# Supplementary Note: Sequential Changes to a Nanobody Against a DUF7674 Domain Protein

## The target and its site

The target is a DUF7674 domain-containing protein from the bacterium *Leucobacter viscericola*; the chain used here may be only one domain of it. The binder is a nanobody of 116 residues. Every structure and every binding effect described below is computed, and none has been measured.

Target sequence: MRLPDDNDFIAPEDDAFIPPEDNEFCIALVKAVPALAPLMKKHLEMEEGELLSYMFLSEVARWAEENALTNTEDVRLVIDALNEGLETGEGDVPNLIAVGFGESPGLKGAVIPLLTGELREWYDYDSGITSTPPRLRSQ

Starting binder sequence: EVQLVESGGGLVQAGGSLRLFCAASGFDISSYITAWLRQAPGKRREWVALIGKRGITSYADSVKDRFTISRDNAKNTVSLQMNSLKPEDTAIYFCARLTEEGTLLWGQGTQVTVSS

The two are predicted to dock like this:
């Protein structure tokens, strides 16, 4: 663990093969919630500088579960940003959030009461509580 | 053992079609997000298509409307139907599963070559 550097932001390489809007959303999320910077750094180290956005949002979901009780305010900021992406995101971004975050096995306990809005509706759909997705955003 | 095995690659002329298969063993493919990625010579890996646990699909812009990802839960497979193939689709195609640790589990890949 690299104290005191853990919150340094490291940007992905330009040649990321994931849709540009997905990469841009993930980068903006980390900038908006600096507590995610160590997660992005670790992701990029494991993936040789590439941002795999669907995988990264699944990792964010696990992070949110682990931080729901101890860093609740940061988790709420993440939830708010994800809901904004579902509402106003361009191209693939709503699918990225619904599938990458919403279907993550990391959403299993303490984070669930913090899920609000459309993100909560996607969680309910993915978990089988409801049978119709709240809204599909085709590409 | 947990494993993904791709098949169905080959040589095809531009404008043609090909169907790739990804067979999962050691786990239930419907319990994971599954993706197709590809890597052309001299290029980085490129995301192609993905299918979520509940069947929501997403596609790279370059393949949208030409490729279709689908899953057959009874056969424990994911497939990629590729239509209207172009030379720039030439690549090794990989099936991948998102793991709980945030890394991909990869197959060995299958070569697709599209001749003009």
């Amino acid at each position: 663990m690299r104290l005191p550097d853990d919150n340094d932001f490291i940007a992905p390489e330009d040649d990321a093969f994931i849709p540009p809007e997905d990469n841009e959303f993930c980068i903006a999320l980390v900038k908006a919630v600096p507590a995610l910077a160590p997660l992005m750094k670790k992701h990029l180290e494991m993936e040789e500088g590439e941002l795999l956005s669907y995988m990264f949002l699944s990792e964010v979901a696990r992070w949110a579960e682990e931080n729901a009780l101890t860093n609740t305010e940061d988790v709420r900021l993440v939830i708010d940003a994800l809901n904004e992406g579902l509402e106003t995101g361009e191209g693939d971004v709503p699918n990225l959030i619904a599938v990458g975050f919403g279907e993550s096995p990391g959403l299993k306990g303490a984070v669930i009461p913090l899920l609000t809005g459309e993100l909560r509706e996607w969680y309910d759909y993915d978990s089988g509580i409801t049978s119709t997705p709240p809204r599909l955003r085709s590409q | 053992e947990v494993q993904l095995v791709e098949s169905g690659g080959g040589l095809v002329q531009a404008g043609g079609s090909l169907r790739l298969f990804c067979a999962a063993s050691g786990f239930d493919i419907s319990s994971y997000i599954t993706a197709w990625l590809r890597q052309a010579p001299g290029k980085r890996r490129e995301w192609v298509a993905l299918i979520g646990k509940r069947g929501i699909t997403s596609y790279a812009d370059s393949v949208k409307d030409r490729f279709t990802i689908s899953r057959d839960n009874a056969k424990n497979t994911v497939s990629l139907q590729m239509n209207s193939l172009k030379p720039e689709d030439t690549a090794i195609y990989f099936c991948a599963r998102l793991t709980e640790e945030g890394t991909l589990l990869w197959g060995q890949g299958t070569q697709v070559t599209v001749s003009s």

Residues are numbered sequentially along each chain. The target's site is built mostly from helices, which present Y54, M55, S58, V99, E103, W122, Y125 and D126. Loops add F17, P19 and P105 at the edges. The surface is mixed: greasy and aromatic patches lie beside acidic residues such as D92, E103 and D126.

In the starting model, the binder's CDR2 crosses the helices, CDR1 reaches V99 through I33, and CDR3 lies near M55 and P105. Framework residues, W47 among them, meet the loop around F17. Each mutant below is compared with the parent sequence, meaning the best design up to that point.

## CDR1 and CDR2 over the V99–E103 helix

The first mutant carries I33R, in CDR1, and it ranks lower than the parent sequence. In the parent, I33 packs against the target's V99. The model finds no reliable placement for R33. A likely reason is that arginine brings a charge to a spot where the binder had a nonpolar contact. The parent sequence keeps I33.

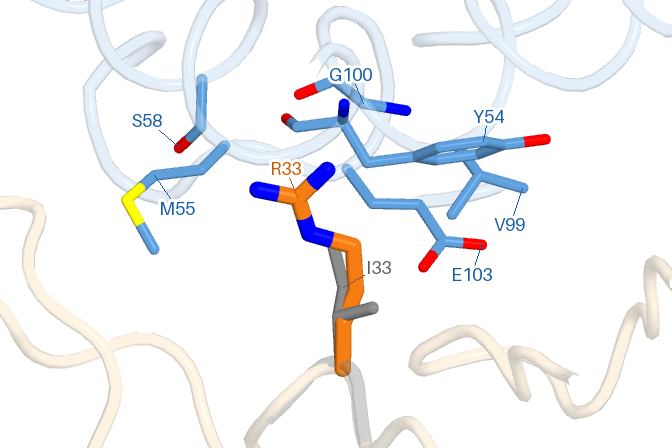
I33R laid onto the parent pose, near target residues V99 and E103, with the old side chain in gray, the new one in orange and the target in blue. Here and below, any dashes link polar atoms that lie close in one sampled model; the discussion ignores those that don't recur across predictions.

The second mutant carries R54S, in CDR2, and it ranks higher. R54 hydrogen-bonds through its side chain to the backbone of the target's Y125 and packs on Y125 and D126. S54 instead bonds to E103 twice, once through its own backbone and once through its side chain. The pose shifts as well: the binder's K53 gains a salt bridge with D126, while W47 loses its packing on F17. Serine, being small and polar, probably suits a close approach to E103. S54 enters the parent sequence.

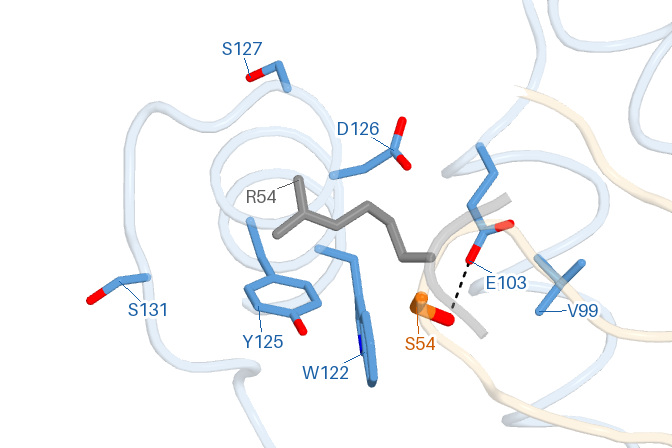
R54S in CDR2, with target residues E103, Y125 and D126.

## The CDR3 tip at P105

The next mutant carries E100A, and the change is predicted to be harmless, neither raising nor lowering the rank noticeably. Both E100 and A100 pack on the target's P105. This contact seems not to depend on the glutamate's charge, as expected beside a nonpolar proline. The parent sequence stays as it is, with E100.

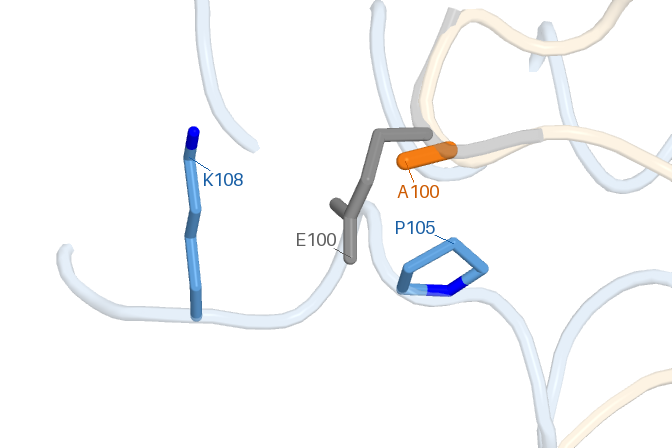
E100A in CDR3, with target residues P105 and K108.

T99L, one position earlier, also leaves the predicted binding about level. T99 makes only light contact with P105, and L99 makes equally light contact with S58 and P105. With so little touching the target in either case, a small effect is unsurprising. T99 remains.

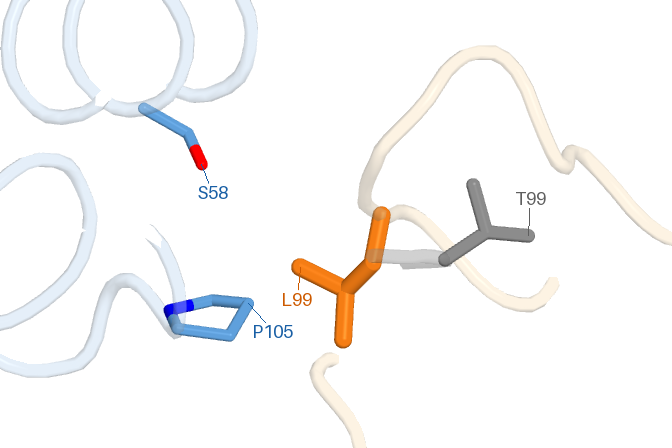
T99L in CDR3, with target residues S58 and P105.

## CDR2 across the helices

The mutant with I56R is predicted to impair binding. I56 packs on the target's N95, V99 and W122, a largely nonpolar setting. No dependable pose emerges for R56, and the probable cause is the charge it would bring beside V99 and W122. I56 is retained.

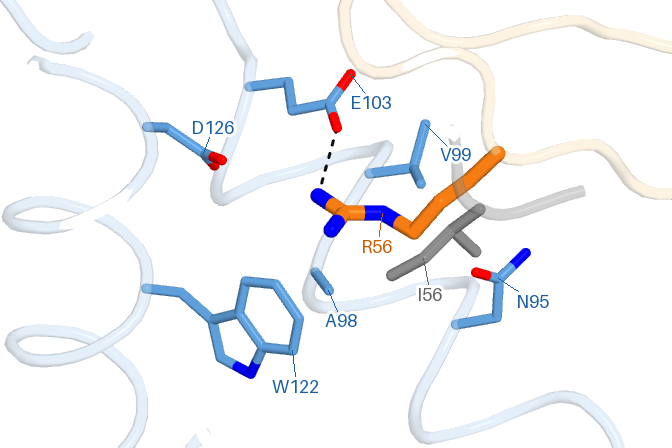
I56R in CDR2, with target residues N95, V99 and W122.

S58V, further along CDR2, gives a large predicted loss. S58 hydrogen-bonds to the target's Y54 and D92 and also packs on Y54. The model does not place V58 with confidence. Valine's side chain cannot form hydrogen bonds, so losing both of these is a plausible explanation. S58 stays in the parent sequence.

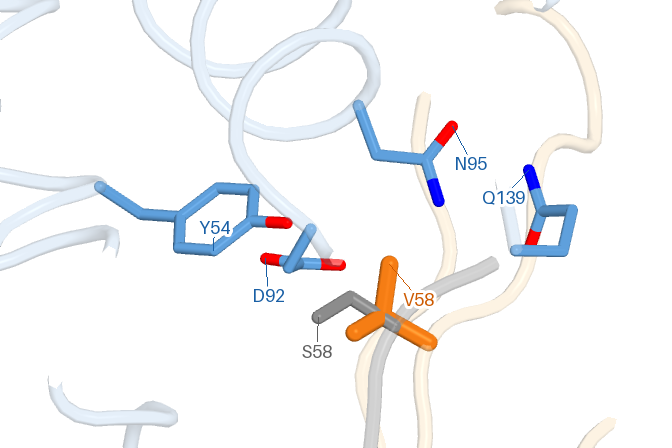
S58V in CDR2, with target residues Y54 and D92.

## The centre of the interface, from CDR1 to CDR3

Here one mutant combines I33S in CDR1 with E100D in CDR3, and it ranks far lower. In the current parent, I33 packs on both V99 and E103 of the target, while E100 packs on P105. Neither new residue receives a trustworthy pose. Serine offers less nonpolar surface than isoleucine, which may matter at V99, but the pair does not show how much each change contributes. Neither is carried forward.

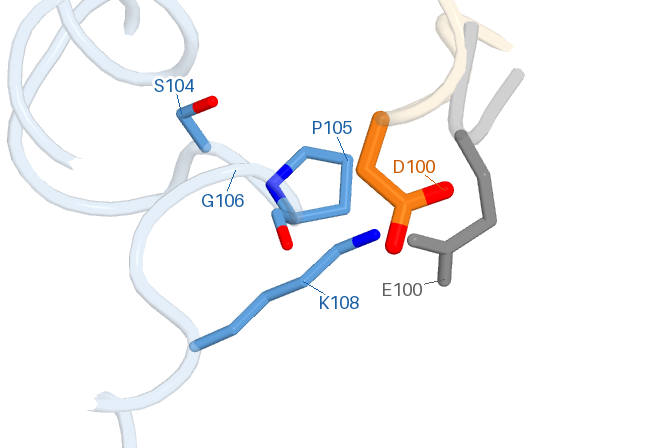
E100D, from the mutant that also carries I33S, laid onto the parent pose near target residues P105 and K108.

L50Y, at the start of CDR2, is predicted to be strongly harmful. L50 packs on the target's Y54 from a central position. For Y50 the model gives no firm placement. Tyrosine is considerably larger than leucine and may simply not fit. L50 is kept.

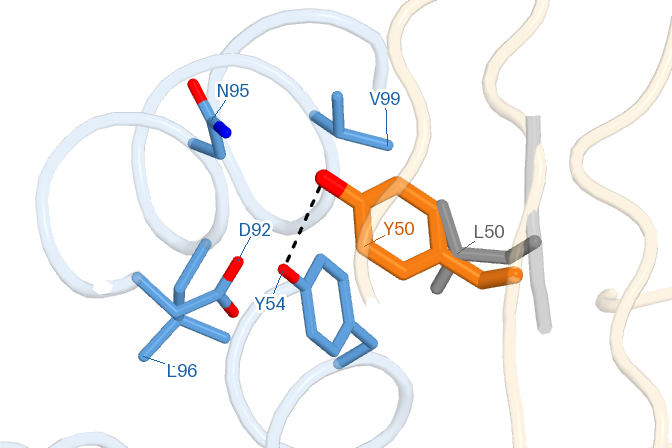
L50Y in CDR2, with target residues Y54, D92 and V99.

Another double mutant joins K53E in CDR2 to G102D in CDR3, and it too ranks far below the parent sequence. K53 bonds through its backbone to the target's E103, packs on that residue and forms a salt bridge with D126. G102 only grazes M55 and E59. The poses of both new residues are unreliable. Both changes add negative charge near target acids, so repulsion is a reasonable suspicion, though their effects cannot be separated. K53 and G102 remain.

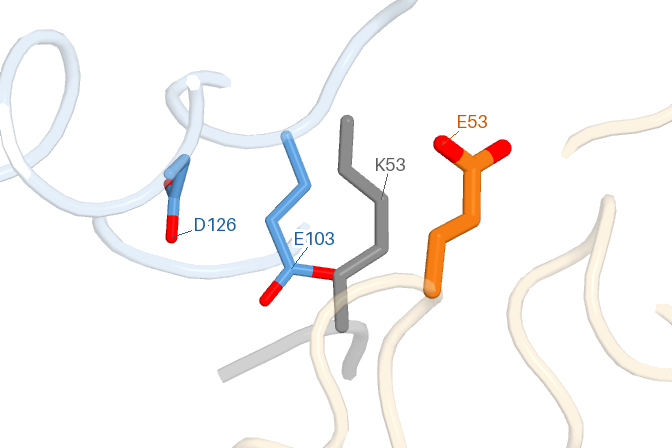
K53E, from the mutant that also carries G102D, with target residues E103 and D126.

The mutant with L98F, in CDR3, is predicted to improve binding. L98 makes slight contact with the target's M55, S58 and P105, whereas F98 packs firmly on Y54, M55 and S58. The larger aromatic ring probably covers more of this patch. F98 joins S54 in the parent sequence.

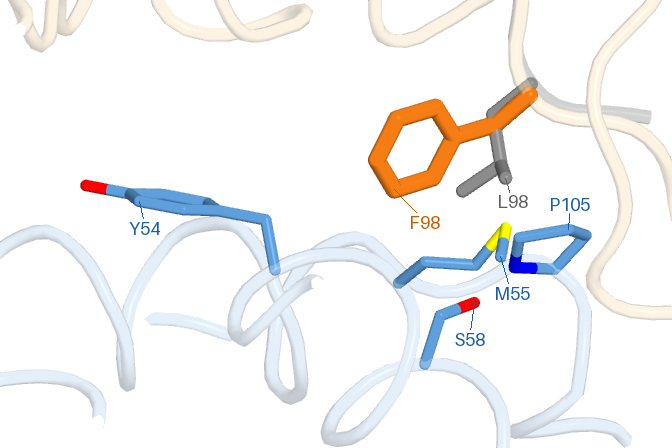
L98F in CDR3, with target residues Y54, M55 and S58.

## Between D92 and the F17 loop

The following mutant pairs S58H in CDR2 with T99E in CDR3, and it ranks far higher. S58 bonds to the target's Y54 and D92. H58 keeps the hydrogen bond to D92, gives up the one to Y54, and gains a side-chain bond to the backbone of F17 along with packing on F17, P19 and Y54. E99, like T99, touches P105 only lightly.

Elsewhere in the binder, R44 gains a salt bridge with E48 and W47 now packs on F17 and M55, while E46 loses its contact with F17. Histidine's polar ring can plausibly serve both the acid and the nonpolar loop, but no mutant tests either change alone. Both H58 and E99 enter the parent sequence.

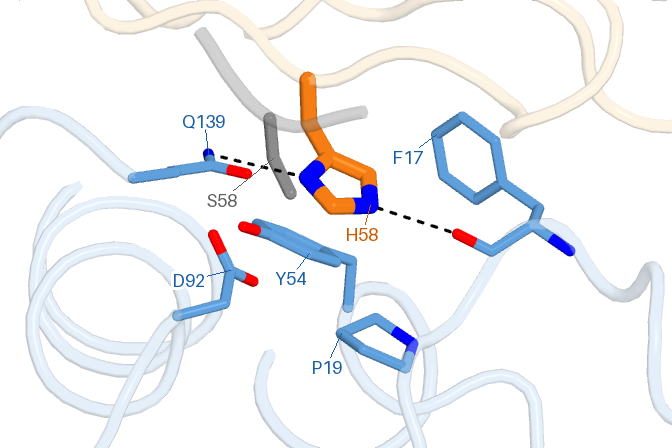
S58H, from the mutant that also carries T99E, with target residues F17, P19, Y54 and D92.

## CDR2 beside E103

L50Y returns, this time with S54T, and the double mutant shows a large predicted loss. L50 now packs on both F17 and Y54 of the target, and S54 holds its two hydrogen bonds to E103. Neither Y50 nor T54 is placed convincingly. L50Y alone was similarly harmful in an earlier parent, so tyrosine's size may again be the trouble; the effect of S54T remains unknown. L50 and S54 stay.

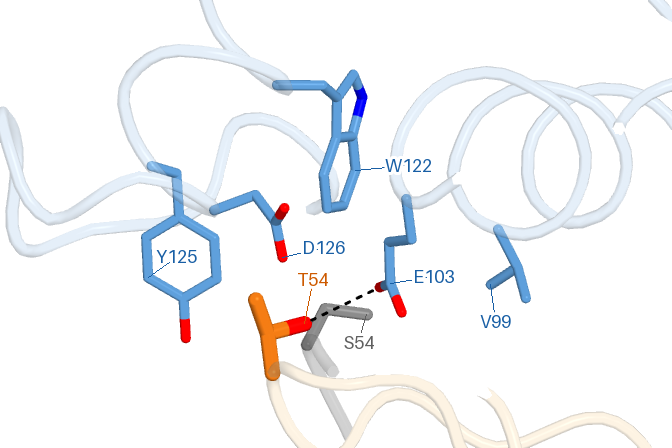
S54T, from the mutant that also carries L50Y, with target residues E103, W122 and Y125.

S54M, tried by itself, ranks lower. M54 keeps the backbone hydrogen bond to E103 but loses the side-chain one, packing instead on E103, W122 and Y125 of the target. Other binder residues change too. K53 exchanges its bond to the backbone of D126 for a salt bridge with that residue, I56 loses W122, and H58 loses its bond to D92. The added nonpolar packing apparently does not repay the lost polar contacts. The parent sequence retains S54.

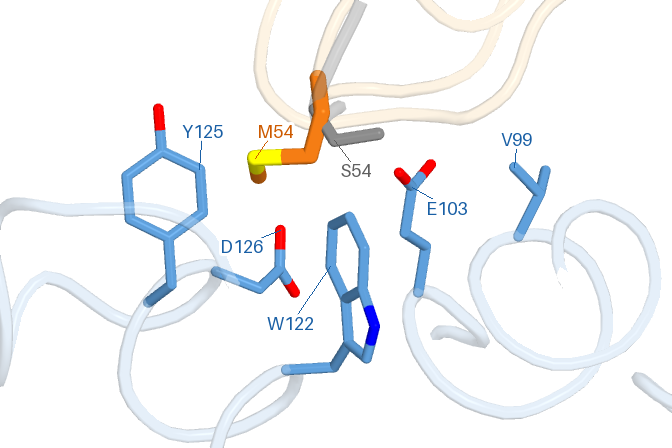
S54M in CDR2, with target residues E103, W122 and Y125.

## The CDR3 tip and CDR1

A mutant with E99I and E100L together is predicted to bind far less well. In the parent, E99 brushes the target's P105 and E100 packs on it; neither replacement has a dependable pose. These contacts do not explain so large a loss, especially as T99L and E100A were each harmless in an earlier parent. Both glutamates remain.

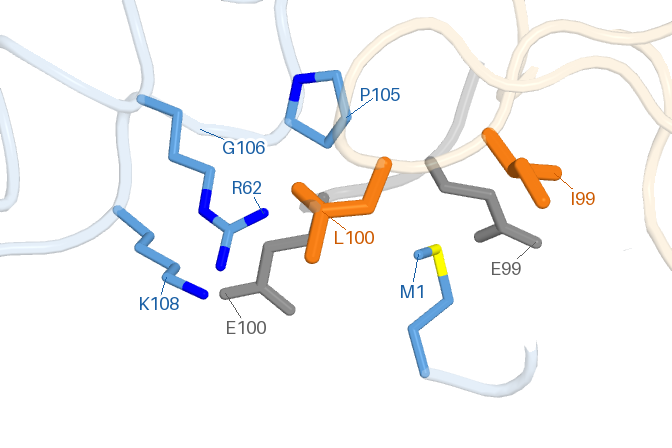
E99I and E100L in CDR3, with target residues R62, P105 and K108.

I33R is tried again in the current parent, and now the predicted loss is large. I33 packs on the target's V99 and E103, and once more the model cannot place R33 reliably. Arginine might have been expected to pair with E103, but the result fits the earlier inference that a charge is poorly suited beside V99. I33 is kept.

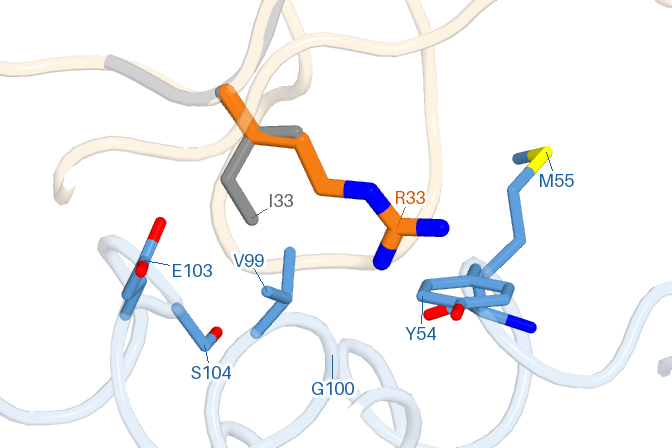
I33R laid onto the later parent pose, with target residues V99 and E103.

## L50 and H58 against the F17 loop

Combining L50I with H58R, both in CDR2, is predicted to be harmful. I50 packs on the target's F17 and Y54 just as L50 does. R58 preserves the bond to the backbone of F17 and the packing on F17, P19 and Y54, but the hydrogen bond to D92 disappears. The binder's F98 also loses contact with P105. Losing the polar link to D92 may contribute, although the pairing leaves each change's share open. L50 and H58 remain.

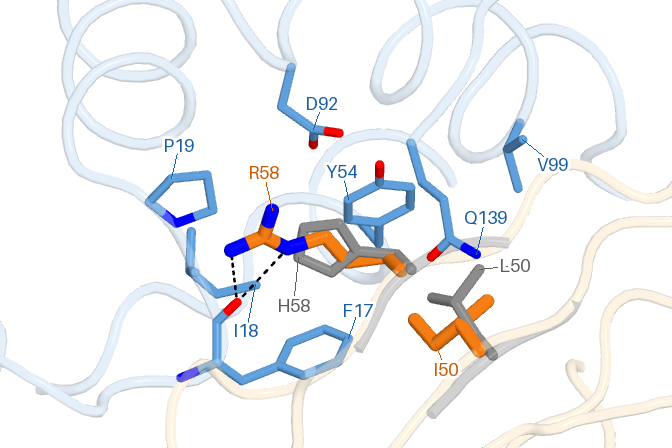
L50I and H58R in CDR2, with target residues F17, P19, Y54 and D92.

## The tight contacts at V99 and E103

I33V in CDR1 is paired with T103F in CDR3, and this mutant ranks far lower. I33 packs on the target's V99 and E103, while T103 only skims M55. The model commits to no pose for V33 or F103. Valine is still nonpolar, only smaller, and phenylalanine is much larger than threonine; a size mismatch at either position could be responsible. The parent sequence keeps I33 and T103.

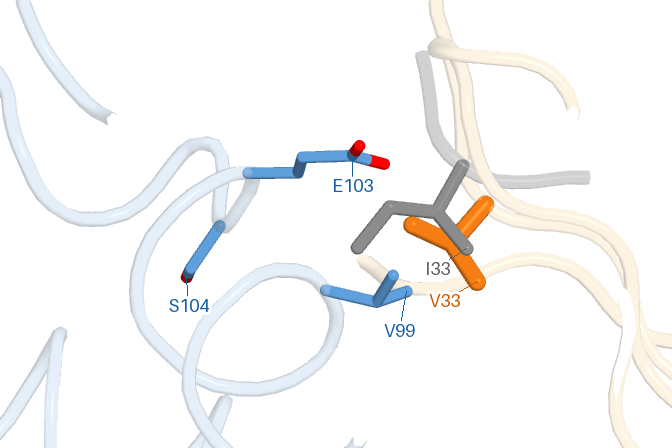
I33V, from the mutant that also carries T103F, with target residues V99 and E103.

G52I, in CDR2, produces a large predicted loss. G52 has no side chain beyond hydrogen and lies in light contact with the target's V99 and E103. I52 has no reliable pose, and its bulk probably crowds this close approach. G52 stays.

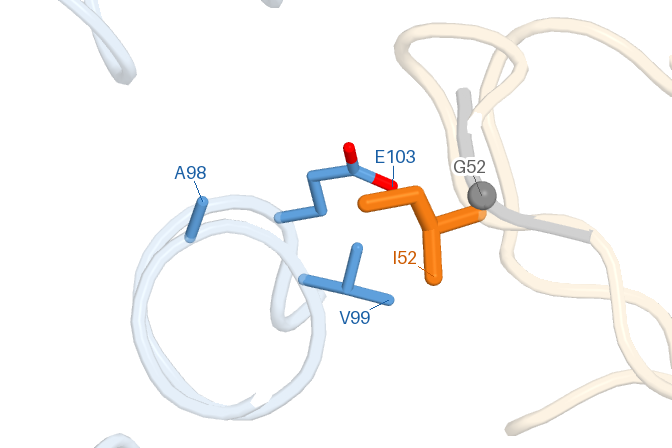
G52I laid onto the parent pose, with target residues V99 and E103.

## The complete interface

The best design overall is the parent sequence carrying R54S, L98F, S58H and T99E. It ranks far above the starting design, and its pose is predicted with confidence.

Final binder sequence: EVQLVESGGGLVQAGGSLRLFCAASGFDISSYITAWLRQAPGKRREWVALIGKSGITHYADSVKDRFTISRDNAKNTVSLQMNSLKPEDTAIYFCARFEEEGTLLWGQGTQVTVSS

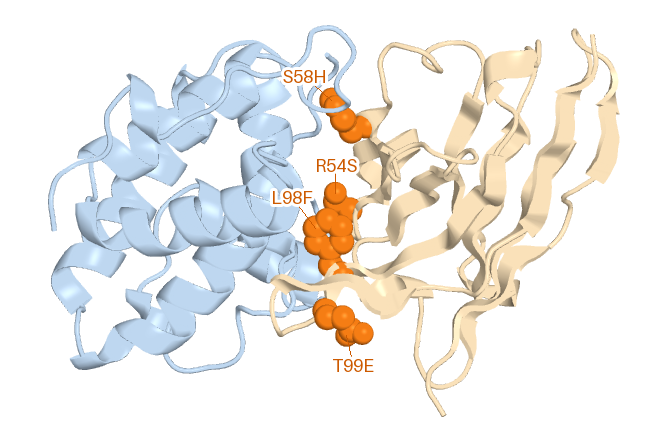
The whole final complex, with the target in pale blue, the binder in pale orange and the changed side chains as orange spheres.

## What this target wants from a binder

The predictions favor a nonpolar core flanked by precise polar contacts. I33 and I56 serve the V99 region, and arginine is unfavorable at both. Serine and valine at position 33 appear only in losing pairs, so they remain doubtful rather than excluded. At position 50, leucine suits F17 and Y54, while tyrosine is strongly disfavored; isoleucine is unresolved.

Beside E103, the predictions favor glycine at position 52 and a small polar residue at 54, where serine outranks both arginine and methionine. K53 suits the acidic pair E103 and D126, and adding negative charge there looks unwise, though K53E was never tested alone.

Position 58 calls for a side chain that can hydrogen-bond to D92. Histidine also reaches the F17 loop, but its benefit was seen only together with T99E. Position 98 favors an aromatic ring over Y54, M55 and S58. At the CDR3 tip, single changes at 99 and 100 can be harmless, yet making both positions nonpolar at once is predicted to be costly, for reasons the contacts leave open.